# Reshaping an antibody Fv against a cytidyltransferase-like domain

The surface this antibody Fv covers runs from a helix across neighbouring strands and loops, mixing hydrophobic side chains with histidines and arginines. It belongs to a cytidyltransferase-like domain-containing protein. Every structure and binding effect described here is computed, and none is measured.

Target: MMNPLERLNALPEEITRTFHSDFLFLIGPDNIQHFPVRHWTHEQKLQELTKRFDHSLMVTTWQEHEVIYSPELPVFALIPKNINKK

Starting Fv: VH: EVQLVESGGALVQPGRSLRLSCAASGFTFDDYDMHWVRQAPGKGLEWVSGISPDGIYIGYADSVKGRFTISRDNAKNSLYLQVNSLRAEDTALYYCVKEDLLYDDDGNGTYVLAYWGQGTLVTVSS VL: DIVMTQFPLSLPVTPGEPASISCRSSQSVTGFNIFTFLDWYLQKPGQSPQLLIYLGSNRASGVPDRFSGSGSGTDFTLKISRVEAEDVGVYYCMQNFNGYTFGQGTRLEIK

A model of the two together, with the target as the first chain:
């Protein structure tokens, strides 16, 4: 059973510092991808994830970032919270 | 062909104001973030300000916050920078810059400063 | 704010020889397997800057394959395998993780 919070807690700070609201992150067991979503609405992000995963999705939170996953999939998504941008 | 033509640069005294303009053509202006980047004579590049397509998201470098105002007029395909309370350190060539979205072979994307005008020179001297 | 520092500031090169330009960020702009939010720009004499490399290692359209970018974390390198006369100019690294911050530039010259 996949636990996205345990996997996120195991990541080095060098990686988790790159979580920025201009991007949506897909976190696999051995890779991470990022997609530019600057100015996307939350609904647009959810619609894209629903299309990509093609599974029932669960939502949780990690350090105030939204995490979207399925227990049946090895890949999960992280939607960074809006960090104060300059 | 993307074209960006800046204007409004001048020689002015400290404390004065200018309005810089950029006329854009060759792309759908209201689809892209636009930026101002400046370069002091003989020096490097400094990002100054950026604005989203609809004008809602705006950013400034700390060195210009409170003094500079970016705006755009999508009906006129024009970008503006109101530069107030000018200081000697604001002396620079000011570039209008179009942002673009690029992807690598694996589908990861990034935002890049893809197209630059020729710049308009602001000189602040007593 | 993320500070970008370039080395060297001036780089005289004999035509046909390789060149290497270093860039260091004050904070990591990449994870171990996350893409690098670092670009390279060239400003040729009398011209506006042009994009060379994006996401650390990808060449922009029209950029010759003698240009390559590498590095991760805080240390990044632009290499030119064989310098040609048209490569003269100032090279800037830029982070685009949080805003845009340029390095101070490396002037490449033919000696």
């Amino acid at each position: 059973m996949m636990n996205p919070l345990e996997r996120l807690n195991a990541l080095p700070e060098e990686i988790t510092r790159t979580f920025h609201s201009d991007f949506l992150f897909l976190i696999g067991p051995d890779n991470i991808q990022h997609f530019p979503v600057r100015h996307w609405t939350h609904e647009q992000k959810l619609q894209e994830l629903t299309k990509r995963f093609d599974h029932s999705l669960m939502v949780t939170t990690w350090q105030e970032h939204e995490v979207i996953y399925s227990p049946e999939l090895p890949v999960f998504a992280l939607i960074p919270k809006n960090i104060n941008k300059k | 062909e993307v074209q960006l033509v800046e204007s409004g640069g001048a020689l002015v005294q400290p404390g004065r104001s200018l309005r810089l303009s950029c006329a854009a053509s060759g792309f759908t202006f209201d689809d892209y973030d636009m930026h101002w980047v400046r370069q002091a004579p003989g020096k490097g590049l400094e990002w100054v300000s950026g604005i989203s397509p609809d004008g809602i998201y705006i950013g400034y470098a700390d060195s210009v916050k409170g003094r500079f105002t970016i705006s755009r007029d999508n009906a006129k395909n024009s970008l503006y920078l109101q530069v107030n309370s000018l200081r000697a350190e604001d002396t620079a060539l000011y570039y209008c810059v179009k942002e673009d979205l690029l992807y690598d072979d694996d589908g990861n994307g990034t935002y890049v400063l893809a197209y630059w005008g020729q710049g308009t020179l602001v000189t602040v001297s007593s | 704010d993320i500070v970008m520092t370039q080395f060297p500031l001036s780089l005289p090169v004999t035509p046909g020889e390789p060149a290497s330009i270093s860039c260091r960020s004050s904070q990591s702009v990449t994870g171990f397997n996350i893409f690098t939010f670092l670009d390279w720009y060239l400003q040729k004499p009398g011209q506006s800057p042009q994009l060379l490399i994006y996401l650390g290692s990808n060449r922009a359209s029209g950029v010759p394959d003698r240009f390559s970018g590498s590095g991760s974390g805080t240390d990044f390198t632009l290499k030119i395998s064989r310098v040609e006369a048209e490569d003269v100019g100032v090279y800037y690294c830029m982070q685009n993780f949080n805003g845009y911050t340029f390095g101070q530039g490396t002037r490449l010259e033919i000696k």

Numbering runs sequentially along each chain, without an antibody scheme. Binder residues carry VH or VL, and unprefixed residues belong to the target. Each step alters the reference, the best design so far, and is compared with it.

## VH L101I and VL N98D

VH L101 in CDR-H3 rests against P36, and VL N98 in CDR-L3 grazes H20. Is the VH L101I/VL N98D variant predicted to hold the target more tightly?

Seemingly yes, and it becomes the reference. VH I101 still meets P36, VL D98 has no lasting contact, and VL F32 reaches N31. Branching nearer the backbone may steady CDR-H3, but neither substitution is tested alone.

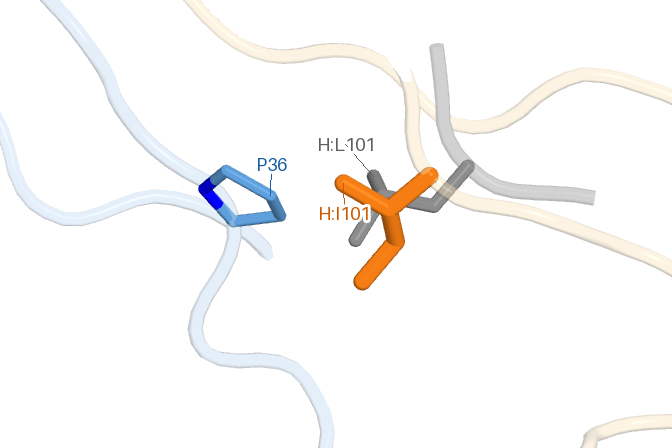
VH L101I beside P36, with the old side chain gray, the new one orange and target residues blue. These views use one predicted model apiece and draw its polar contacts as dashes; the text follows the consensus of the predictions, so the two can differ.

## VH Y111D and VL F32Y

VH Y111 in CDR-H3 lies against F23, P36 and R38 and hydrogen-bonds to the V37 and R38 backbone. VL F32 in CDR-L1 touches I15, N31 and I32. Does VH Y111D/VL F32Y hurt predicted binding?

Yes, badly, and the reference stands. No reliable complex emerges. Aspartate lacks tyrosine's ring and reach, probably a larger loss than any caused by adding a hydroxyl at VL 32.

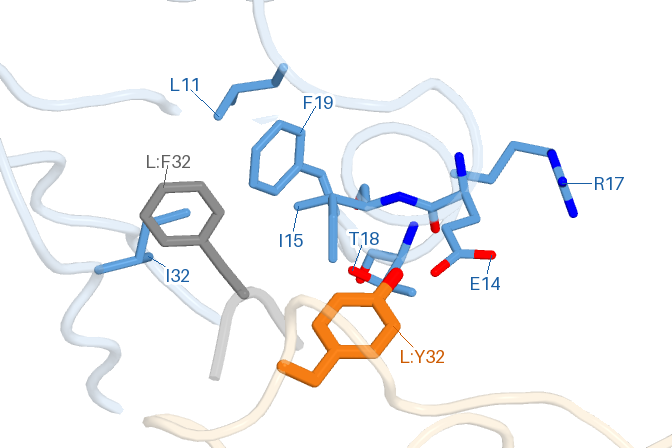
VL F32Y overlaid on the reference pose, near L11, I15, F19 and I32.

## VH I101L and VL I34S

VH I101 contacts P36, while VL I34 in CDR-L1 contacts I32. Might VH I101L/VL I34S be expected to bind more poorly?

Yes, far more poorly, with no dependable pose, so both are dropped. The starting design accommodates leucine at VH 101, which casts suspicion on the serine: it gives up hydrophobic bulk that may support the loop.

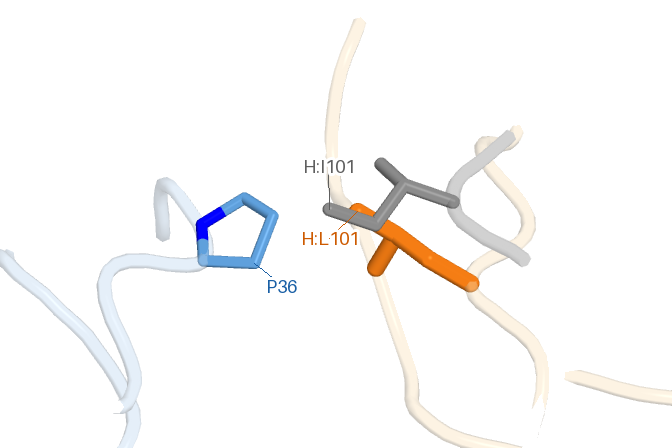
VH I101L next to P36.

## VH D33H/Y111F and VL Y100E

VH D33 in CDR-H1 forms a salt bridge with R38 and a hydrogen bond with H39. VH Y111 spans F23 to R38, and VL Y100 in CDR-L3 brushes R38. What do these substitutions do to modelled binding?

They impair it severely and are discarded. The placement is uncertain, but histidine removes a negative charge and phenylalanine removes the hydroxyl available to the target's backbone. The new glutamate evidently cannot compensate.

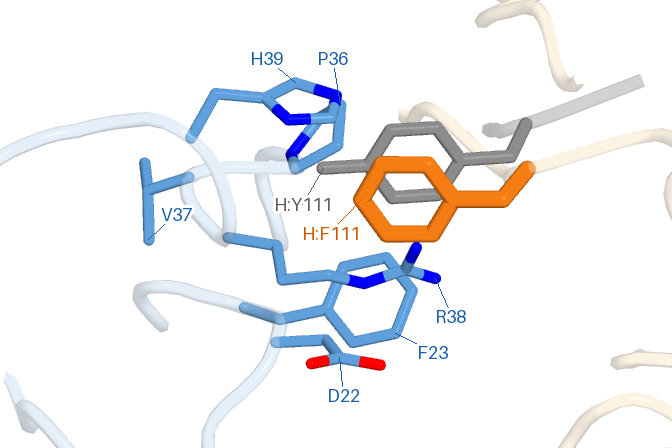
VH Y111F among F23, P36, V37 and R38.

## VH Y57N/Y111K

VH Y57 in CDR-H2 leans on H39, and VH Y111 covers F23, P36 and R38. Does VH Y57N/Y111K tighten the predicted grip?

Seemingly not; it loosens drastically, and the reference stays. No trustworthy pose is found. Both rings are gone, and lysine would bring positive charge close to R38, a likely source of repulsion.

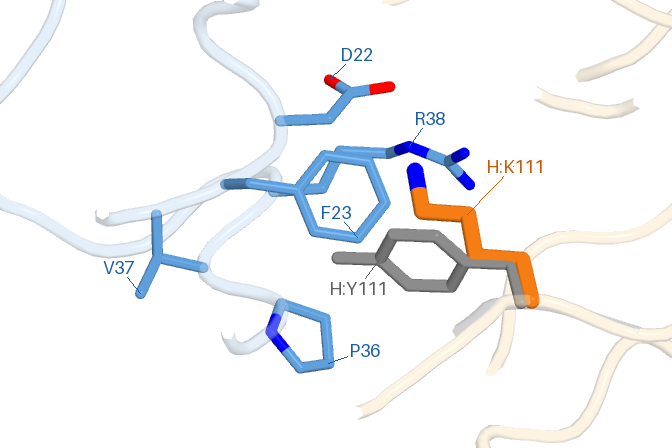
VH Y111K superposed on the reference pose, with F23, P36 and R38.

## VH Y111Q and VL F97V

VH Y111 combines ring packing with bonds to the V37 and R38 backbone, while VL F97 in CDR-L3 touches T18. Does VH Y111Q/VL F97V harm binding in the model?

Yes, greatly, leaving no credible complex and nothing to keep. Glutamine can hydrogen-bond but offers no broad, flat face, and valine also shrinks an aromatic contact. Either loss could matter.

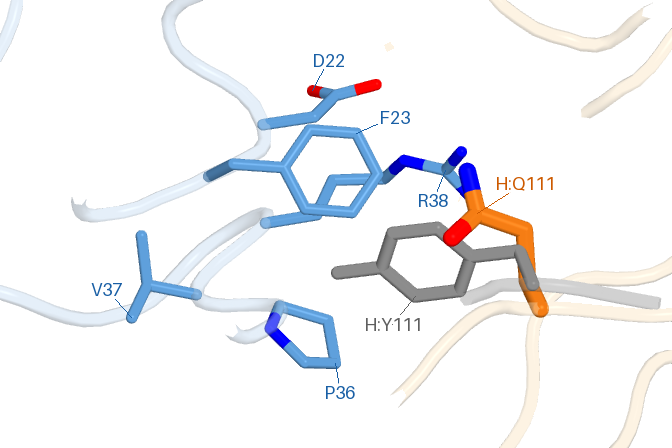
VH Y111Q placed on the reference pose, near F23, P36, V37 and R38.

## VH E99F/G109E

In CDR-H3, VH E99 forms a salt bridge with R38, and VH G109 bonds through its backbone to H34. Should we expect poorer binding from VH E99F/G109E?

Yes, much poorer, so the reference is retained. Without a reliable pose the reasons are tentative: phenylalanine cancels a charge pair, and glutamate may crowd a loop that runs directly against the target's strand.

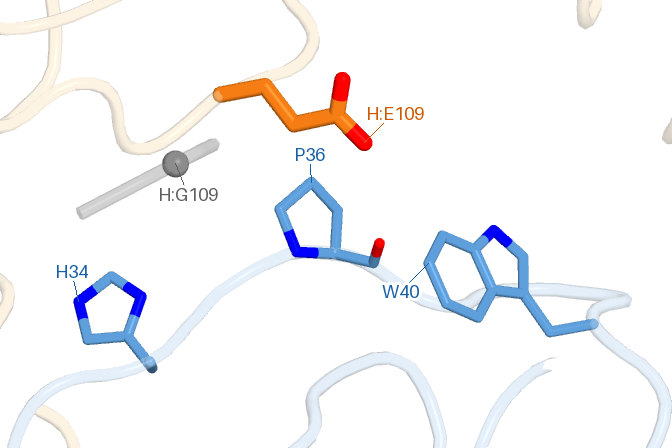
VH G109E set on the reference pose, beside H34, P36 and W40.

## VL N33G/F37Y

In CDR-L1, VL N33 makes no lasting contact, and VL F37 sits against F23 and H34. How does VL N33G/F37Y affect predicted binding?

It enhances binding, and both substitutions carry forward. VL Y37 keeps the old contacts, adds H20 and hydrogen-bonds to H34. VL G33 only skims I15, but neighbouring VL F32 leaves N31 and gains F19, F25 and I27. Glycine may let the loop settle into this hydrophobic patch, though the two effects cannot be separated.

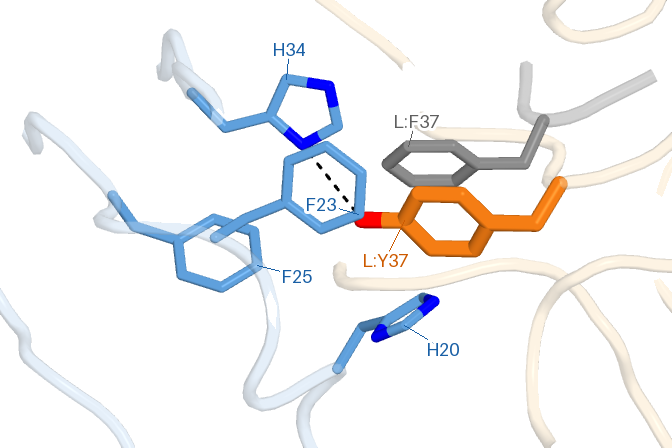
VL F37Y with H20, F23, F25 and H34.

## VH Y57H/D100P

VH Y57 contacts H39, whereas VH D100 in CDR-H3 has no steady partner on the target. Is VH Y57H/D100P computed to hold on more tightly?

Seemingly yes, making it the reference. VH H57 still meets H39, VH P100 stays clear of the target, and VH Y111 gains D22. However, VH G109 and VL Y37 each lose a hydrogen bond to H34. The contacts hardly explain the gain; proline may stiffen the loop favorably.

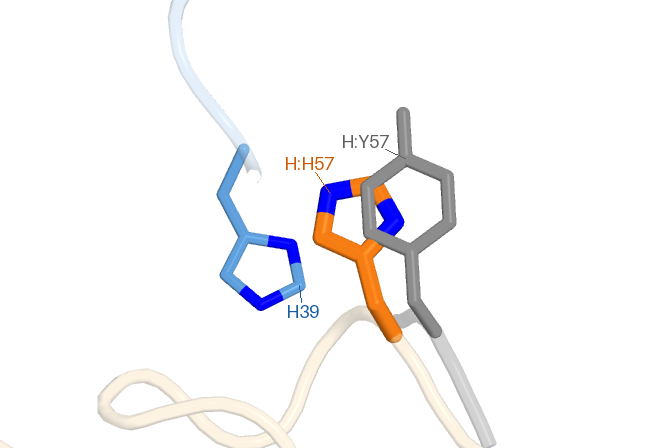
VH Y57H alongside H39.

## VL F32Y/Y37R

VL F32 now nestles among L11, I15, F19, F25, I27 and I32, and VL Y37 lies against H20, F23 and H34. Does VL F32Y/Y37R damage predicted binding?

Yes, heavily, and it is set aside. VL Y32 retains only I15, VL R37 only F23, and VH S52 and VH H57 lose H39. A hydroxyl probably suits the oily patch poorly, while arginine is a weak stand-in for a ring among rings.

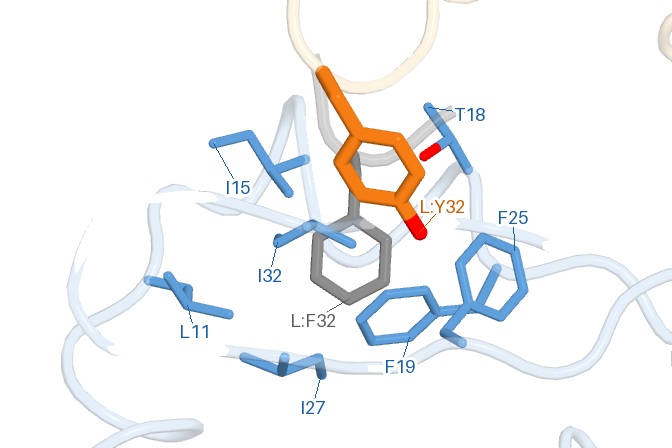
VL F32Y with L11, I15, F19, F25, I27 and I32.

## VL T30S/G31H

VL T30 and VL G31, both in CDR-L1, make only glancing contact with T18. Might VL T30S/G31H be expected to bind less well?

No; binding should be similar, and the reference is unchanged. VL S30 grazes E14, while VL H31 packs against F19 and F25 and bonds to the H20 backbone. VL F97 meanwhile loses its packing with F19 and H20, so gains and losses may cancel.

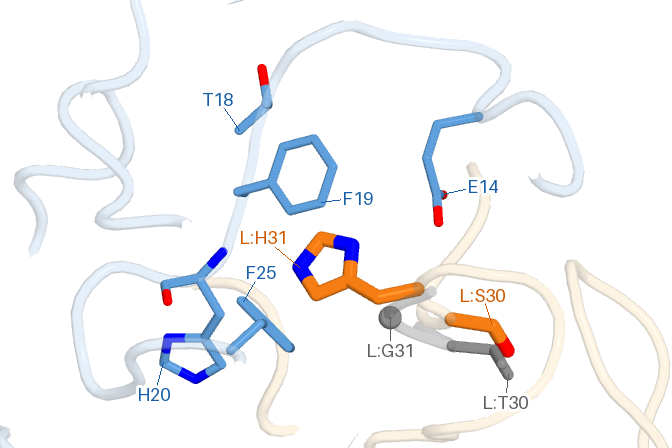
VL T30S/G31H near E14, T18, F19, H20 and F25.

## VL G31S/F35T

VL G31 brushes T18, and VL F35 in CDR-L1 covers F25, I32, Q33 and H34. What does VL G31S/F35T do to computed binding?

It impairs it sharply and is not kept. VL S31 hydrogen-bonds to T18 and the I15 backbone, and VL T35 bonds to H34, its only remaining partner. VL F32 also loses F19. New polar bonds apparently cannot replace broad aromatic packing.

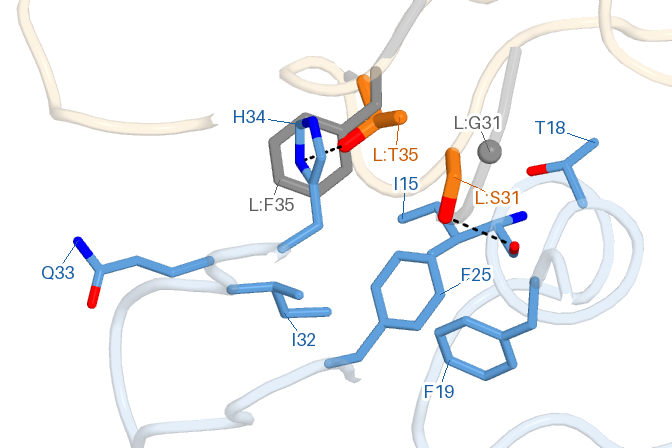
VL G31S/F35T with I15, T18, F25, I32 and H34.

## VL F35L/F97H

VL F35 lies across F25 and I32 to H34. VL F97 touches T18, F19 and H20, and its backbone bonds to H20. Does VL F35L/F97H grip more firmly in the prediction?

Seemingly not; its grip is far weaker, so the reference holds. VL L35 gains F23 but loses I32 and Q33. VL H97 keeps the H20 bond and trades its packing for a bond to the R17 backbone. The pose shifts, breaking CDR-H3 bonds to Q33 and H34, which suggests that these phenylalanines help position the Fv.

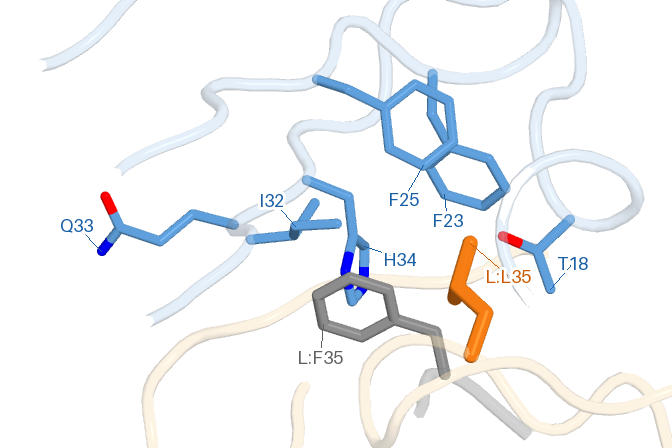
VL F35L among F23, F25, I32, Q33 and H34.

## VH I101L/Y111D and VL T30H

VH I101 meets P36, VL T30 skims T18, and VH Y111 contacts D22, F23, P36, V37 and R38. Does this trio of substitutions hurt modelled binding?

Yes, severely; no convincing pose remains, and all are dropped. Aspartate is the likeliest cause, since it removes the ring and would put negative charge near D22, but it is again untested alone.

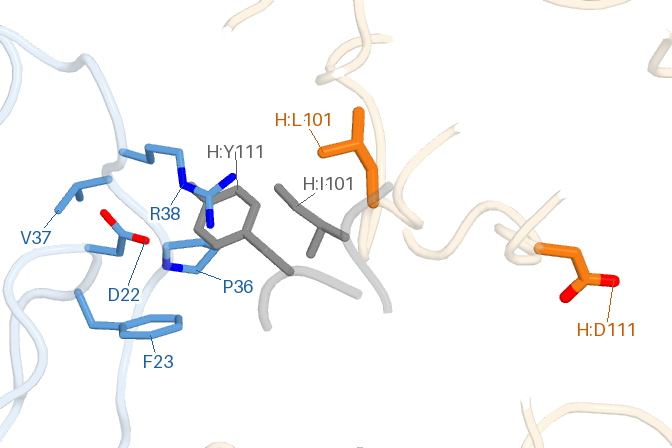
VH I101L/Y111D overlaid on the reference pose, with D22, F23, P36 and R38.

## VL T30S/G31H/N96S

VL T30 and VL G31 lightly touch T18, and VL N96 in CDR-L3 bonds through its backbone to H20. Might VL T30S/G31H/N96S be expected to bind more poorly?

No; it should bind better, and it becomes the reference. VL S30 makes no steady contact, VL H31 again engages F19, F25 and H20, and VL S96 keeps the backbone bond. VH G109 and VL Y37 regain their bonds to H34, although VH H57 loses H39. Since VL T30S/G31H alone is neutral, VL N96S appears decisive in this setting, perhaps because a smaller side chain lets the loops settle.

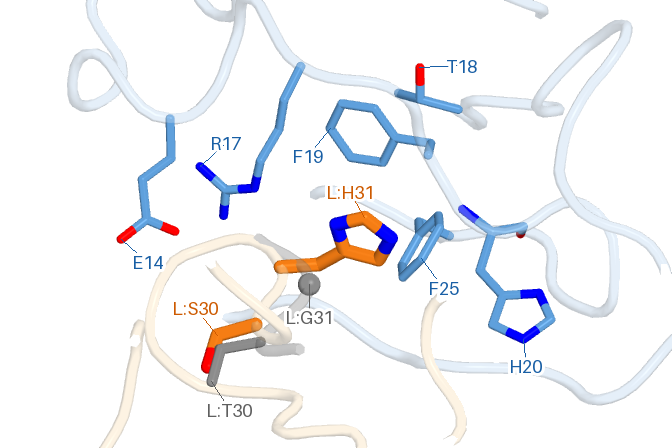
VL T30S/G31H beside T18, F19, H20 and F25.

## VH D33Q and VL S30E

VH D33 pairs with R38 and both bonds to and packs against H39. VL S30 has no regular partner. How does VH D33Q/VL S30E change predicted binding?

It impairs it greatly, and the reference stays. The pose is unreliable. Glutamine can hydrogen-bond but cannot form a salt bridge, a plausible cause, though the added glutamate may contribute.

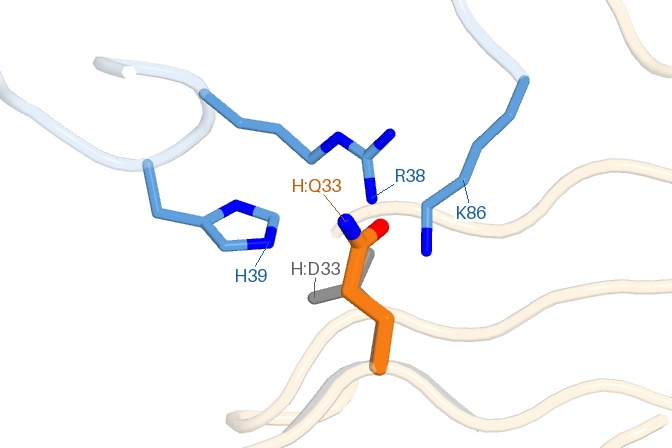
VH D33Q superposed on the reference pose, near R38, H39 and K86.

## VH S52I and VL G33R

VH S52 in CDR-H2 just reaches H39, and VL G33 has no persistent contact. Is VH S52I/VL G33R predicted to hold on more tightly?

Seemingly not; its grip loosens greatly, and it is discarded. VH I52 packs against H39 and VL R33 finds no partner. VH N108 and VH G109 lose bonds to the H34 backbone, and VL H31 loses F19. Added bulk at either site may displace the loops.

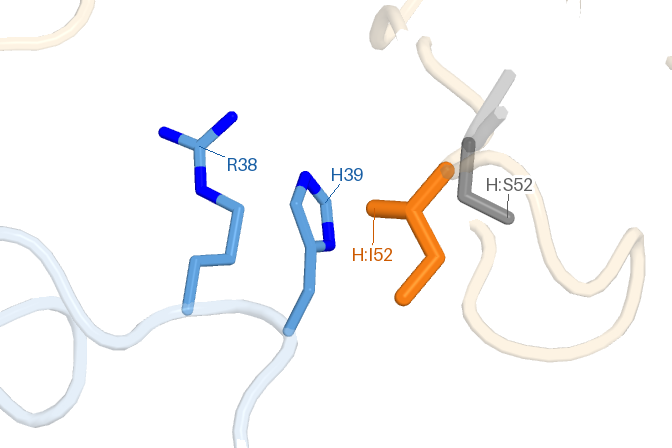
VH S52I beside R38 and H39.

## VH D33I/P53Y and VL S96Y

VH D33 engages R38 and H39, VH P53 in CDR-H2 rests on H39, and the VL S96 backbone bonds to H20. Do these substitutions hurt computed binding?

Yes, badly, with no dependable complex, so the reference stands. Isoleucine forfeits the salt bridge, and the tyrosines may crowd places held by compact residues.

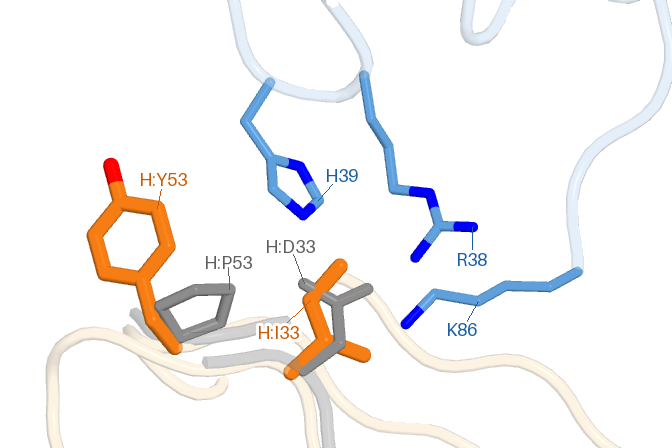
VH D33I/P53Y placed on the reference pose, with R38, H39 and K86.

## What the target wants

The best design carries VH Y57H/D100P/L101I and VL T30S/G31H/N33G/F37Y/N96S/N98D. It is predicted to bind far better than the start, with a confidently modelled interface.

Final Fv: VH: EVQLVESGGALVQPGRSLRLSCAASGFTFDDYDMHWVRQAPGKGLEWVSGISPDGIHIGYADSVKGRFTISRDNAKNSLYLQVNSLRAEDTALYYCVKEPILYDDDGNGTYVLAYWGQGTLVTVSS VL: DIVMTQFPLSLPVTPGEPASISCRSSQSVSHFGIFTYLDWYLQKPGQSPQLLIYLGSNRASGVPDRFSGSGSGTDFTLKISRVEAEDVGVYYCMQSFDGYTFGQGTRLEIK

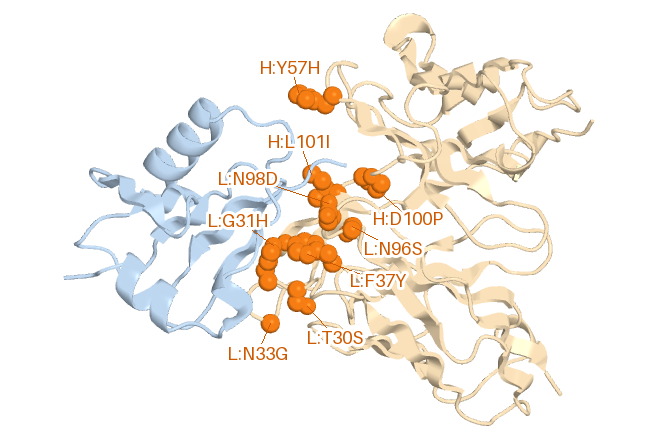
The final complex, with the target pale blue, the binder pale orange and side chains that differ from the start as orange spheres.

The predictions favor acidic VH D33 and VH E99 around R38, and tyrosine at VH 111, which packs against F23 and P36 while bonding to the target's backbone. VH I101 adds hydrophobic contact with P36, and VH N108 and VH G109 secure H34.

On the other chain, they favor rings: VL F32 and VL F35 over the hydrophobic patch around F25 and I32, VL Y37 between H20, F23 and H34, and VL H31 against F19 and F25 when accompanied by VL S96. Small residues appear to suit VH 52, VH 109, VL 33 and VL 96.

Because substitutions come in groups, most individual preferences remain inferences. The predictions argue against removing the charges facing R38, replacing VH Y111, trading aromatic packing for small polar groups, and adding bulk where the loops use compact residues.